Shaping a nanobody against a CoA-binding domain

The target was a CoA-binding domain-containing protein from Lentisphaera, possibly just one domain of it: MKTTLIIGATPRPSSYANKAMLELEEHGHKTLLYNPLGRAIDDRKIHTEIAQISEPVDTITLYVRPARLQPIVEELIALKPKRIIFNPGTEDADIMQSFKDSEIEALEACTLVMLRTGQY

The starting nanobody, numbered sequentially like the target, was: EVQLVESGGGLVQPGGSLRLSCAASDYTLGDGINGWYRQAPGKGREFVAAITPEGFTMYADSVKGRFTISRDNSKNTVYLQMNSLRAEDTAVYYCAAFPMDERGLSYWGQGTQVTVSS

Backbone model:
Amino acid sequence: MKTTLIIGATPRPSSYANKAMLELEEHGHKTLLYNPLGRAIDDRKIHTEIAQISEPVDTITLYVRPARLQPIVEELIALKPKRIIFNPGTEDADIMQSFKDSEIEALEACTLVMLRTGQY
Amino acid sequence: EVQLVESGGGLVQPGGSLRLSCAASDYTLGDGINGWYRQAPGKGREFVAAITPEGFTMYADSVKGRFTISRDNSKNTVYLQMNSLRAEDTAVYYCAAFPMDERGLSYWGQGTQVTVSS
């Protein structure tokens, strides 16, 4: 079980972030959900600020573009996850290097593929 | 009924190349994640490569730089180009399809044998 923080959680069923949330749960992983807009996803708790997260985080998976990620990079580093996954469209070399410099494994990968292939 | 049919396997010398094909019927491959897996005798099924509907690709570390997955949506076919083949690549190769909107559902082909031997 890997407690996973989803950056860019959304109620839209067609989104990769929503599909990843549901598949992570089906694989027995605890999900923590972050979106500054705070749109409801059924009865799930949505964090609108990273500081609201008090649980240990194993993995962060990203579903926001670099411009939206940049303001929270230092807060994410402070969570001290083991790894962070840059899903397609979220990659940025300088941001990824910031995580690597803090001894956090930074992966360019698709979380859904990792789950479906047993690589998560 | 959904069918995935692999072809292109065979016997090849080390350092050689093969191209595997997987043609789908009654399912549109571009609507989900497509993958290649392999199974050597006495071992579990192992991930090789995957491609998403948007064309993002992932590979097992053991095949990175040697294998390339691709899809031709007009032919409803996914391919695995295998270069610089090694003895450890010997396995039955399976095509798989994972519909994007059906969690837990997967379709699998019958497999095609790839043998790398001198």

Every structure and binding outcome here was predicted by computation rather than measured.

The first step paired two mutations in the binder's CDR3, F98E and M100Y. F98 had rested against the target's R116 and hydrogen-bonded to it through the backbone, while M100 lay on the target's Y16 and K19. In this variant, the binder's predicted hold was far weaker. No reliable arrangement of the complex emerged. Glutamate might seem a natural partner for arginine, but it offers much less packing surface than a ring, though the tyrosine could equally have been responsible.

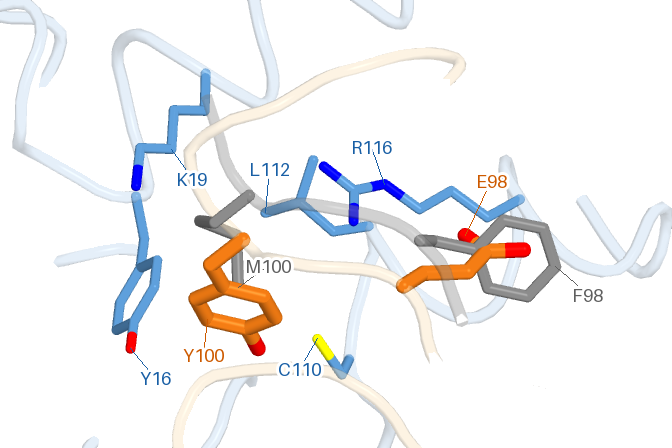
F98E and M100Y near the target's Y16, K19 and R116, with old side chains gray, new ones orange and target residues blue. Dashes in these pictures mark polar contacts in a single prediction; the text follows the consensus of the predictions, so the two can differ.

Step two brought in two tryptophans, M58W and M100W. M58, in CDR2, had touched the target's A109, C110 and V113, and M100 again sat on Y16 and K19. The variant's affinity was estimated to be lower than that of the current lead, still the starting design. Its placement was uncertain. Methionine bends to fit a surface, and a rigid double ring may have been too awkward at either site.

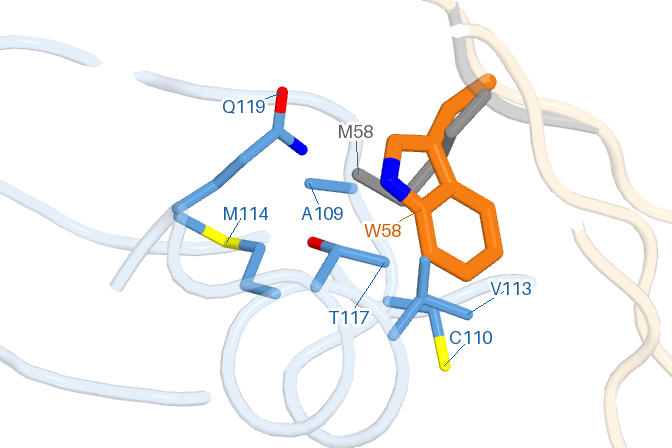
M58W, overlaid on the earlier pose, near the target's A109, C110 and V113.

Step three stayed within CDR2, with P53N and F56L. P53 had only grazed the target's Y16, whereas F56 covered its P88, A109 and C110. Versus the current lead, the pair was predicted to bind far worse. There were no trustworthy contacts to inspect. Losing proline may have loosened the loop, and leucine covers less surface than phenylalanine, but the two effects could not be separated.

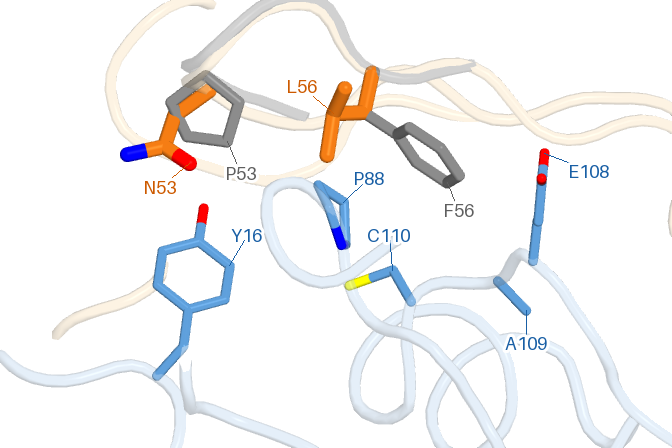
P53N and F56L, overlaid on the earlier pose, near the target's Y16, P88 and C110.

Next came E54Y with R103G. E54, in CDR2, had packed and hydrogen-bonded with the target's Y16. R103, in CDR3, had stretched along the target's helical L22, E23 and E26, forming a salt bridge with E26. The modelled hold on the target was weaker, and the binding geometry was unresolved. Glycine can supply neither arginine's long stem nor its charge, which offers one plausible explanation. Disturbing the bond to Y16 offers another.

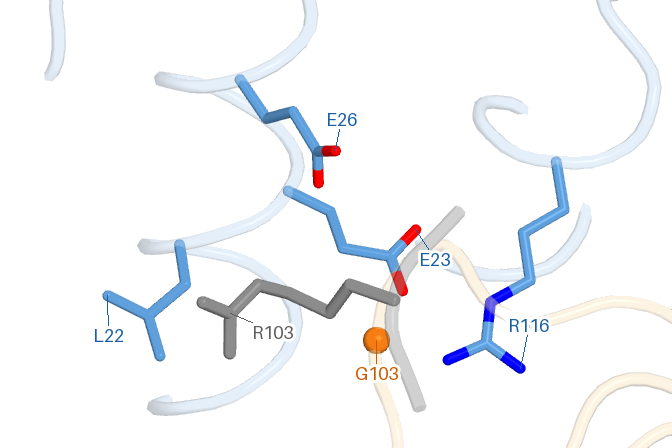
R103G beside the target's L22, E23 and E26.

Step five combined F56D with R103K, changing the ring on the target's P88, A109 and C110 and the arginine paired with its E26. Affinity was estimated to be far lower than the current lead's. The variant found no convincing position. Lysine kept the positive charge, so suspicion fell more naturally on placing aspartate against a largely nonpolar patch, although neither mutation was tested alone.

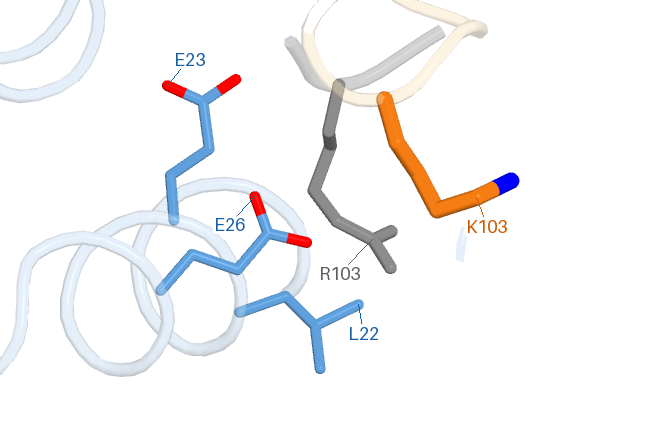
R103K, overlaid on the earlier pose, beside the target's L22, E23 and E26.

Step six made a single mutation, M58R, at the methionine lying on the target's A109, C110 and V113. Against the current lead, it was predicted to bind far worse. The complex could not be modelled with confidence, but here the responsible mutation was clear. Arginine would probably have had to give up water beside side chains that could not compensate its charge.

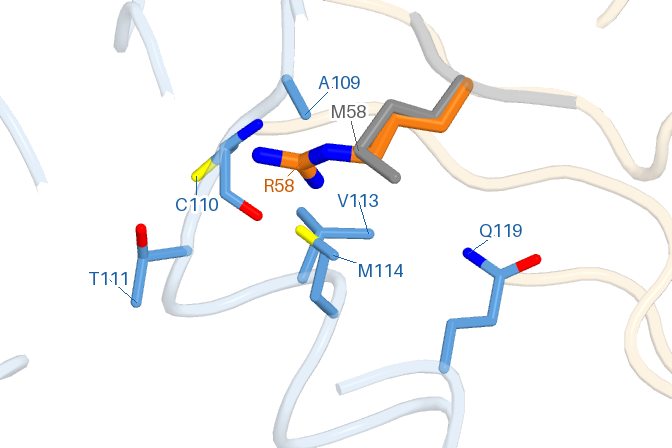
M58R, overlaid on the earlier pose, near the target's A109, C110 and V113.

Step seven introduced D101W and R103N in CDR3. Both original residues had formed salt bridges, D101 with the target's K19 and R103 with its E26. The binder's hold was computed to be weaker. With no dependable structure, the cause stayed open. Tryptophan's bulk may have disturbed the loop, or the short, neutral asparagine may have failed to replace arginine along the helix.

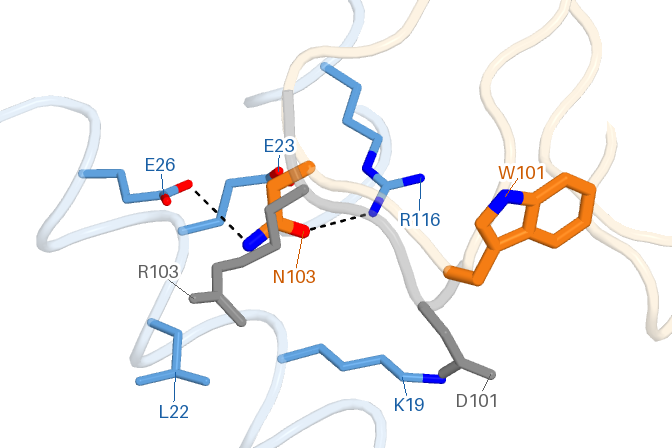
D101W and R103N near the target's K19, E23 and E26.

In step eight, I33F accompanied R103K. I33, in CDR1, had nestled against the target's L112 and V113, and R103 lay along its L22, E23 and E26. The estimated affinity fell below that of the current lead. Where this variant would sit was unclear. A ring may have crowded the target's helix, or lysine may have been a poor substitute for arginine's broad, flat tip.

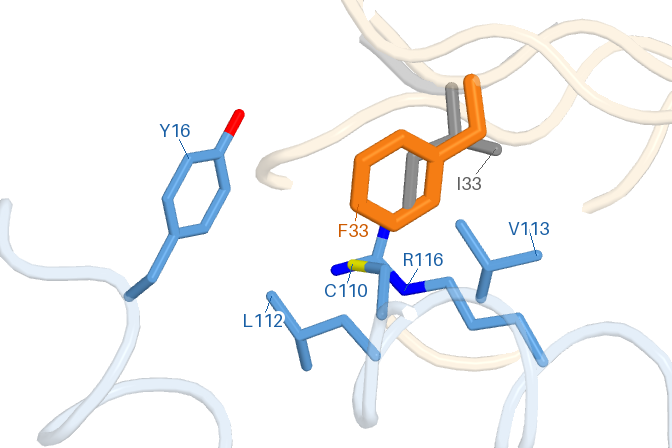
I33F near the target's L112, V113 and R116.

Step nine joined F56Y to P99S. F56 had contacted the target's P88, A109 and C110, while the backbone of P99, in CDR3, hydrogen-bonded to its R116. Compared with the current lead, the variant was expected to bind far worse. No credible binding mode appeared. Serine can make the same backbone bond, but proline may have held the loop in shape for it. Tyrosine's added hydroxyl could also have interfered.

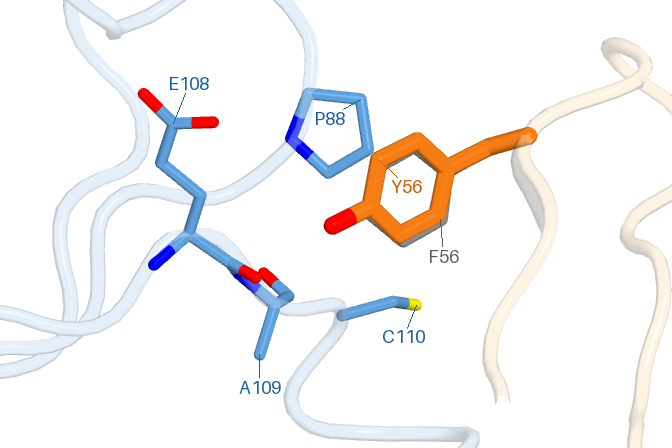
F56Y, overlaid on the earlier pose, near the target's P88, A109 and C110.

Step ten tried F56M alone, replacing that same ring over the target's P88, A109 and C110. The predicted hold was far weaker, and the binder's orientation was left in doubt. Evidently hydrophobic character was not sufficient here. With the starting design's neighboring residues, a flexible chain may have supported this contact less well than a flat ring.

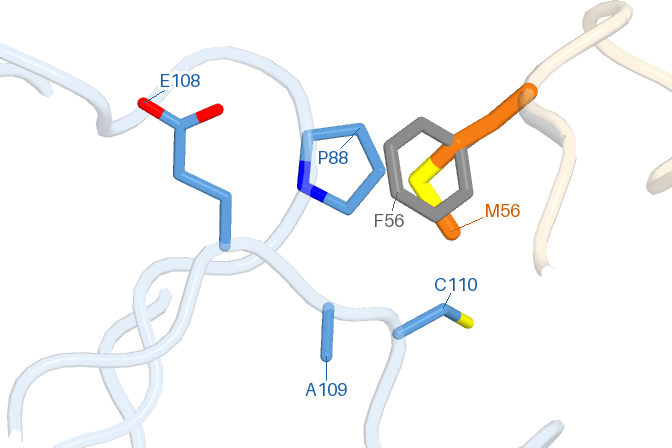
F56M, overlaid on the earlier pose, near the target's P88, A109 and C110.

Step eleven was D101S, at the CDR3 aspartate that formed a salt bridge with the target's K19. This variant's affinity was estimated to be higher than the current lead's, so it took over as the lead. S101 made no lasting contact with the target. Elsewhere, the binder's I33 gained packing against the target's R116, and its framework Y37 gained a hydrogen bond to the backbone of the target's T117. Exposed salt bridges often contribute little because water competes for both charges, and a small serine may have let the binder settle more comfortably.

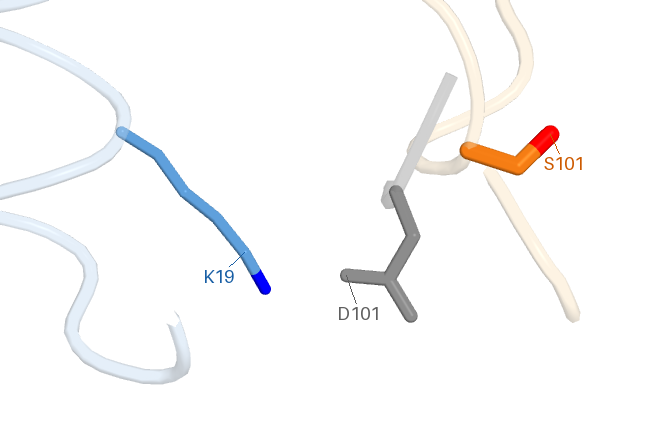
D101S beside the target's K19.

Building on D101S, step twelve added F56L and G104F. F56 still covered the target's P88, A109 and C110, and G104, in CDR3, scarcely reached its E23. Versus the current lead, the pair was predicted to bind worse. L56 retained only P88, while F104 picked up the target's E26 and H27. The new contacts may not have repaid the lost ones, or CDR3 may have needed glycine's flexibility.

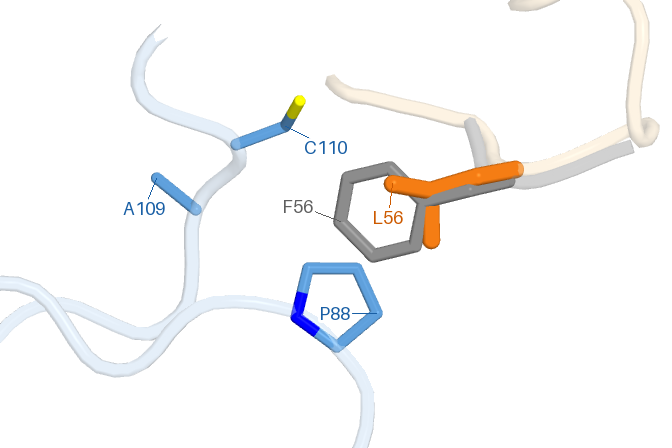
F56L near the target's P88, A109 and C110.

Step thirteen made the lone mutation A50R in CDR2, where alanine had just brushed the target's V113 and T117. The binder's modelled hold was far weaker. No well-defined complex was obtained. As at position 58, the likely difficulty was pushing a long, charged side chain toward the uncharged surface around V113.

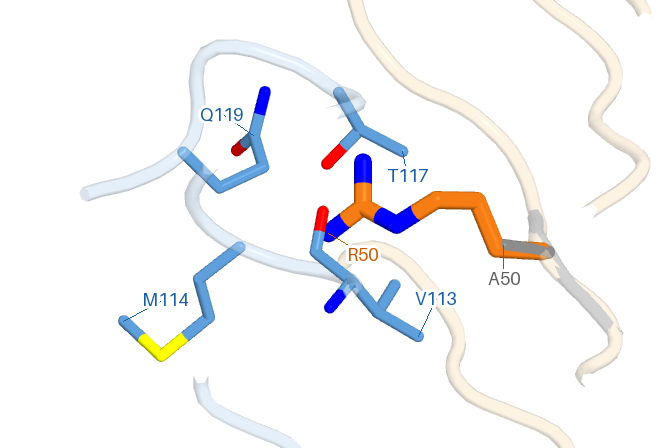
A50R, overlaid on the earlier pose, near the target's V113 and T117.

Step fourteen combined T52I in CDR2 with M100L in CDR3. T52 had lightly touched the target's Y16 and V113, and M100 by now packed against its Y16, K19 and L112. Affinity was estimated to exceed that of the current lead, and both mutations were carried forward. I52 made only glancing contacts with Y16, C110 and V113, and L100 packed against Y16 alone, so the contacts did not explain the gain. Isoleucine may have suited the nonpolar surroundings, or leucine may have had less flexibility to lose on binding.

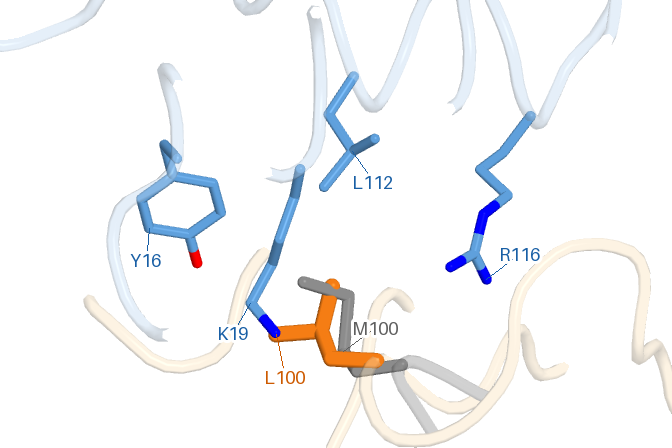
M100L near the target's Y16, K19 and L112.

Step fifteen tested I33V with F56L. I33 had been touching the target's L112, V113 and R116, and F56 its P88, A109 and C110. Against the current lead, this pair was predicted to bind about equally well, and it was not kept. V33 held only V113, and L56 only P88. The binder's I52 and M58 gained the target's P88, and its framework K64 formed a salt bridge with the target's E108. Meanwhile M58 left V113, and the binder's F47 left the target's T117 and Q119. The gains and losses apparently cancelled.

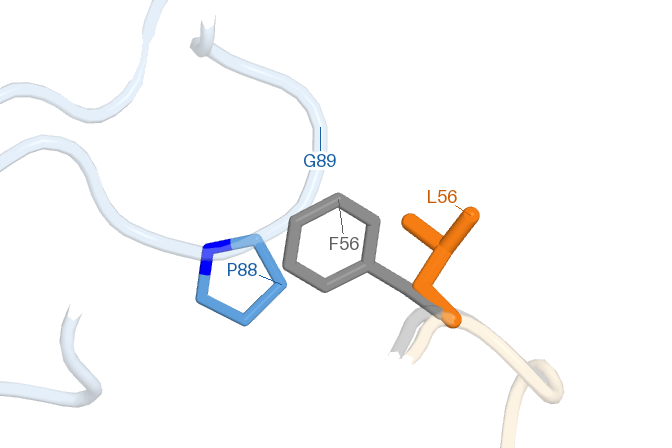
F56L near the target's P88 and G89, with the old binder overlaid on the new pose.

Step sixteen made two CDR2 mutations, A50M and F56Q. A50 had been in faint contact with the target's V113, while F56 lay across its P88, A109 and C110. In this variant, the predicted hold was far stronger, and it became the current lead. The binder shifted on the target. M50 packed against C110 and V113, and Q56 against P88. The binder's I52 and M58 also reached P88, with M58 extending to the target's E91, while I33 lost L112 and F47 lost T117 and Q119. Methionine probably filled space that alanine left empty, without arginine's charge, and may have made the ring at 56 dispensable. Neither mutation was isolated, so the credit belonged to the pair.

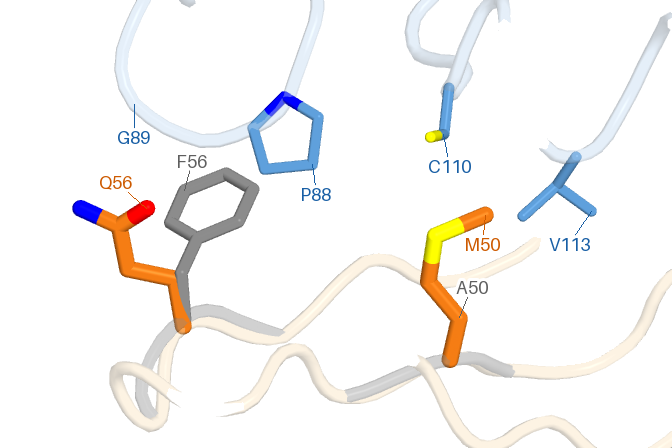
A50M and F56Q near the target's P88, C110 and V113, with the old binder overlaid on the new pose.

That design, carrying A50M, T52I, F56Q, M100L and D101S, was the best overall, with a confidently modelled interface and far better predicted binding than the start: EVQLVESGGGLVQPGGSLRLSCAASDYTLGDGINGWYRQAPGKGREFVAMIIPEGQTMYADSVKGRFTISRDNSKNTVYLQMNSLRAEDTAVYYCAAFPLSERGLSYWGQGTQVTVSS

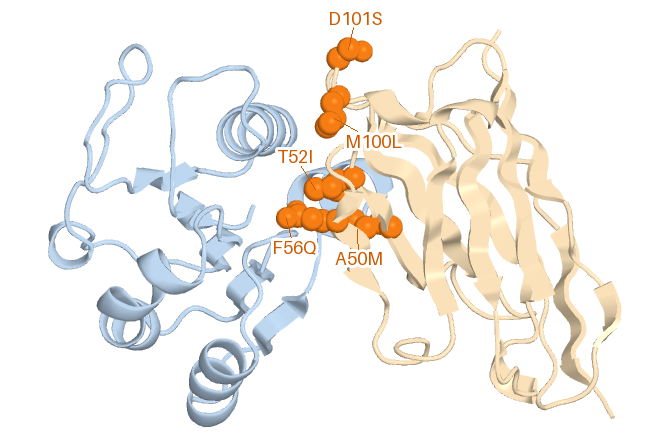
The final complex, with the target pale blue, the binder pale orange and side chains that differ from the start as orange spheres.

So what did this target want? The predictions favored nonpolar side chains around its C110, V113 and P88, supplied by the binder's I33, M50, I52 and M58. Position 56 depended on its neighbors: methionine there was costly in the starting design, yet glutamine served alongside M50. The target's R116 received packing from F98 and hydrogen bonds from the binder's backbone at P99, E102 and L105, while its T117 met F98 and the framework's W108.

On the target's other contacted helix, the favored design placed E54's hydrogen bond on Y16, a compact leucine at 100 against Y16 and K19, and R103 along L22, E23 and E26. Salt bridges joined R103 to the target's E26 and K64 to its E108, but at 101 the predictions preferred a small serine to a charged partner for K19. They argued most clearly against arginine at 50 or 58. They also discouraged large rings at 33, 58, 100 or 101 and the replacement of F98, P99 or R103, though those warnings came only from paired mutations.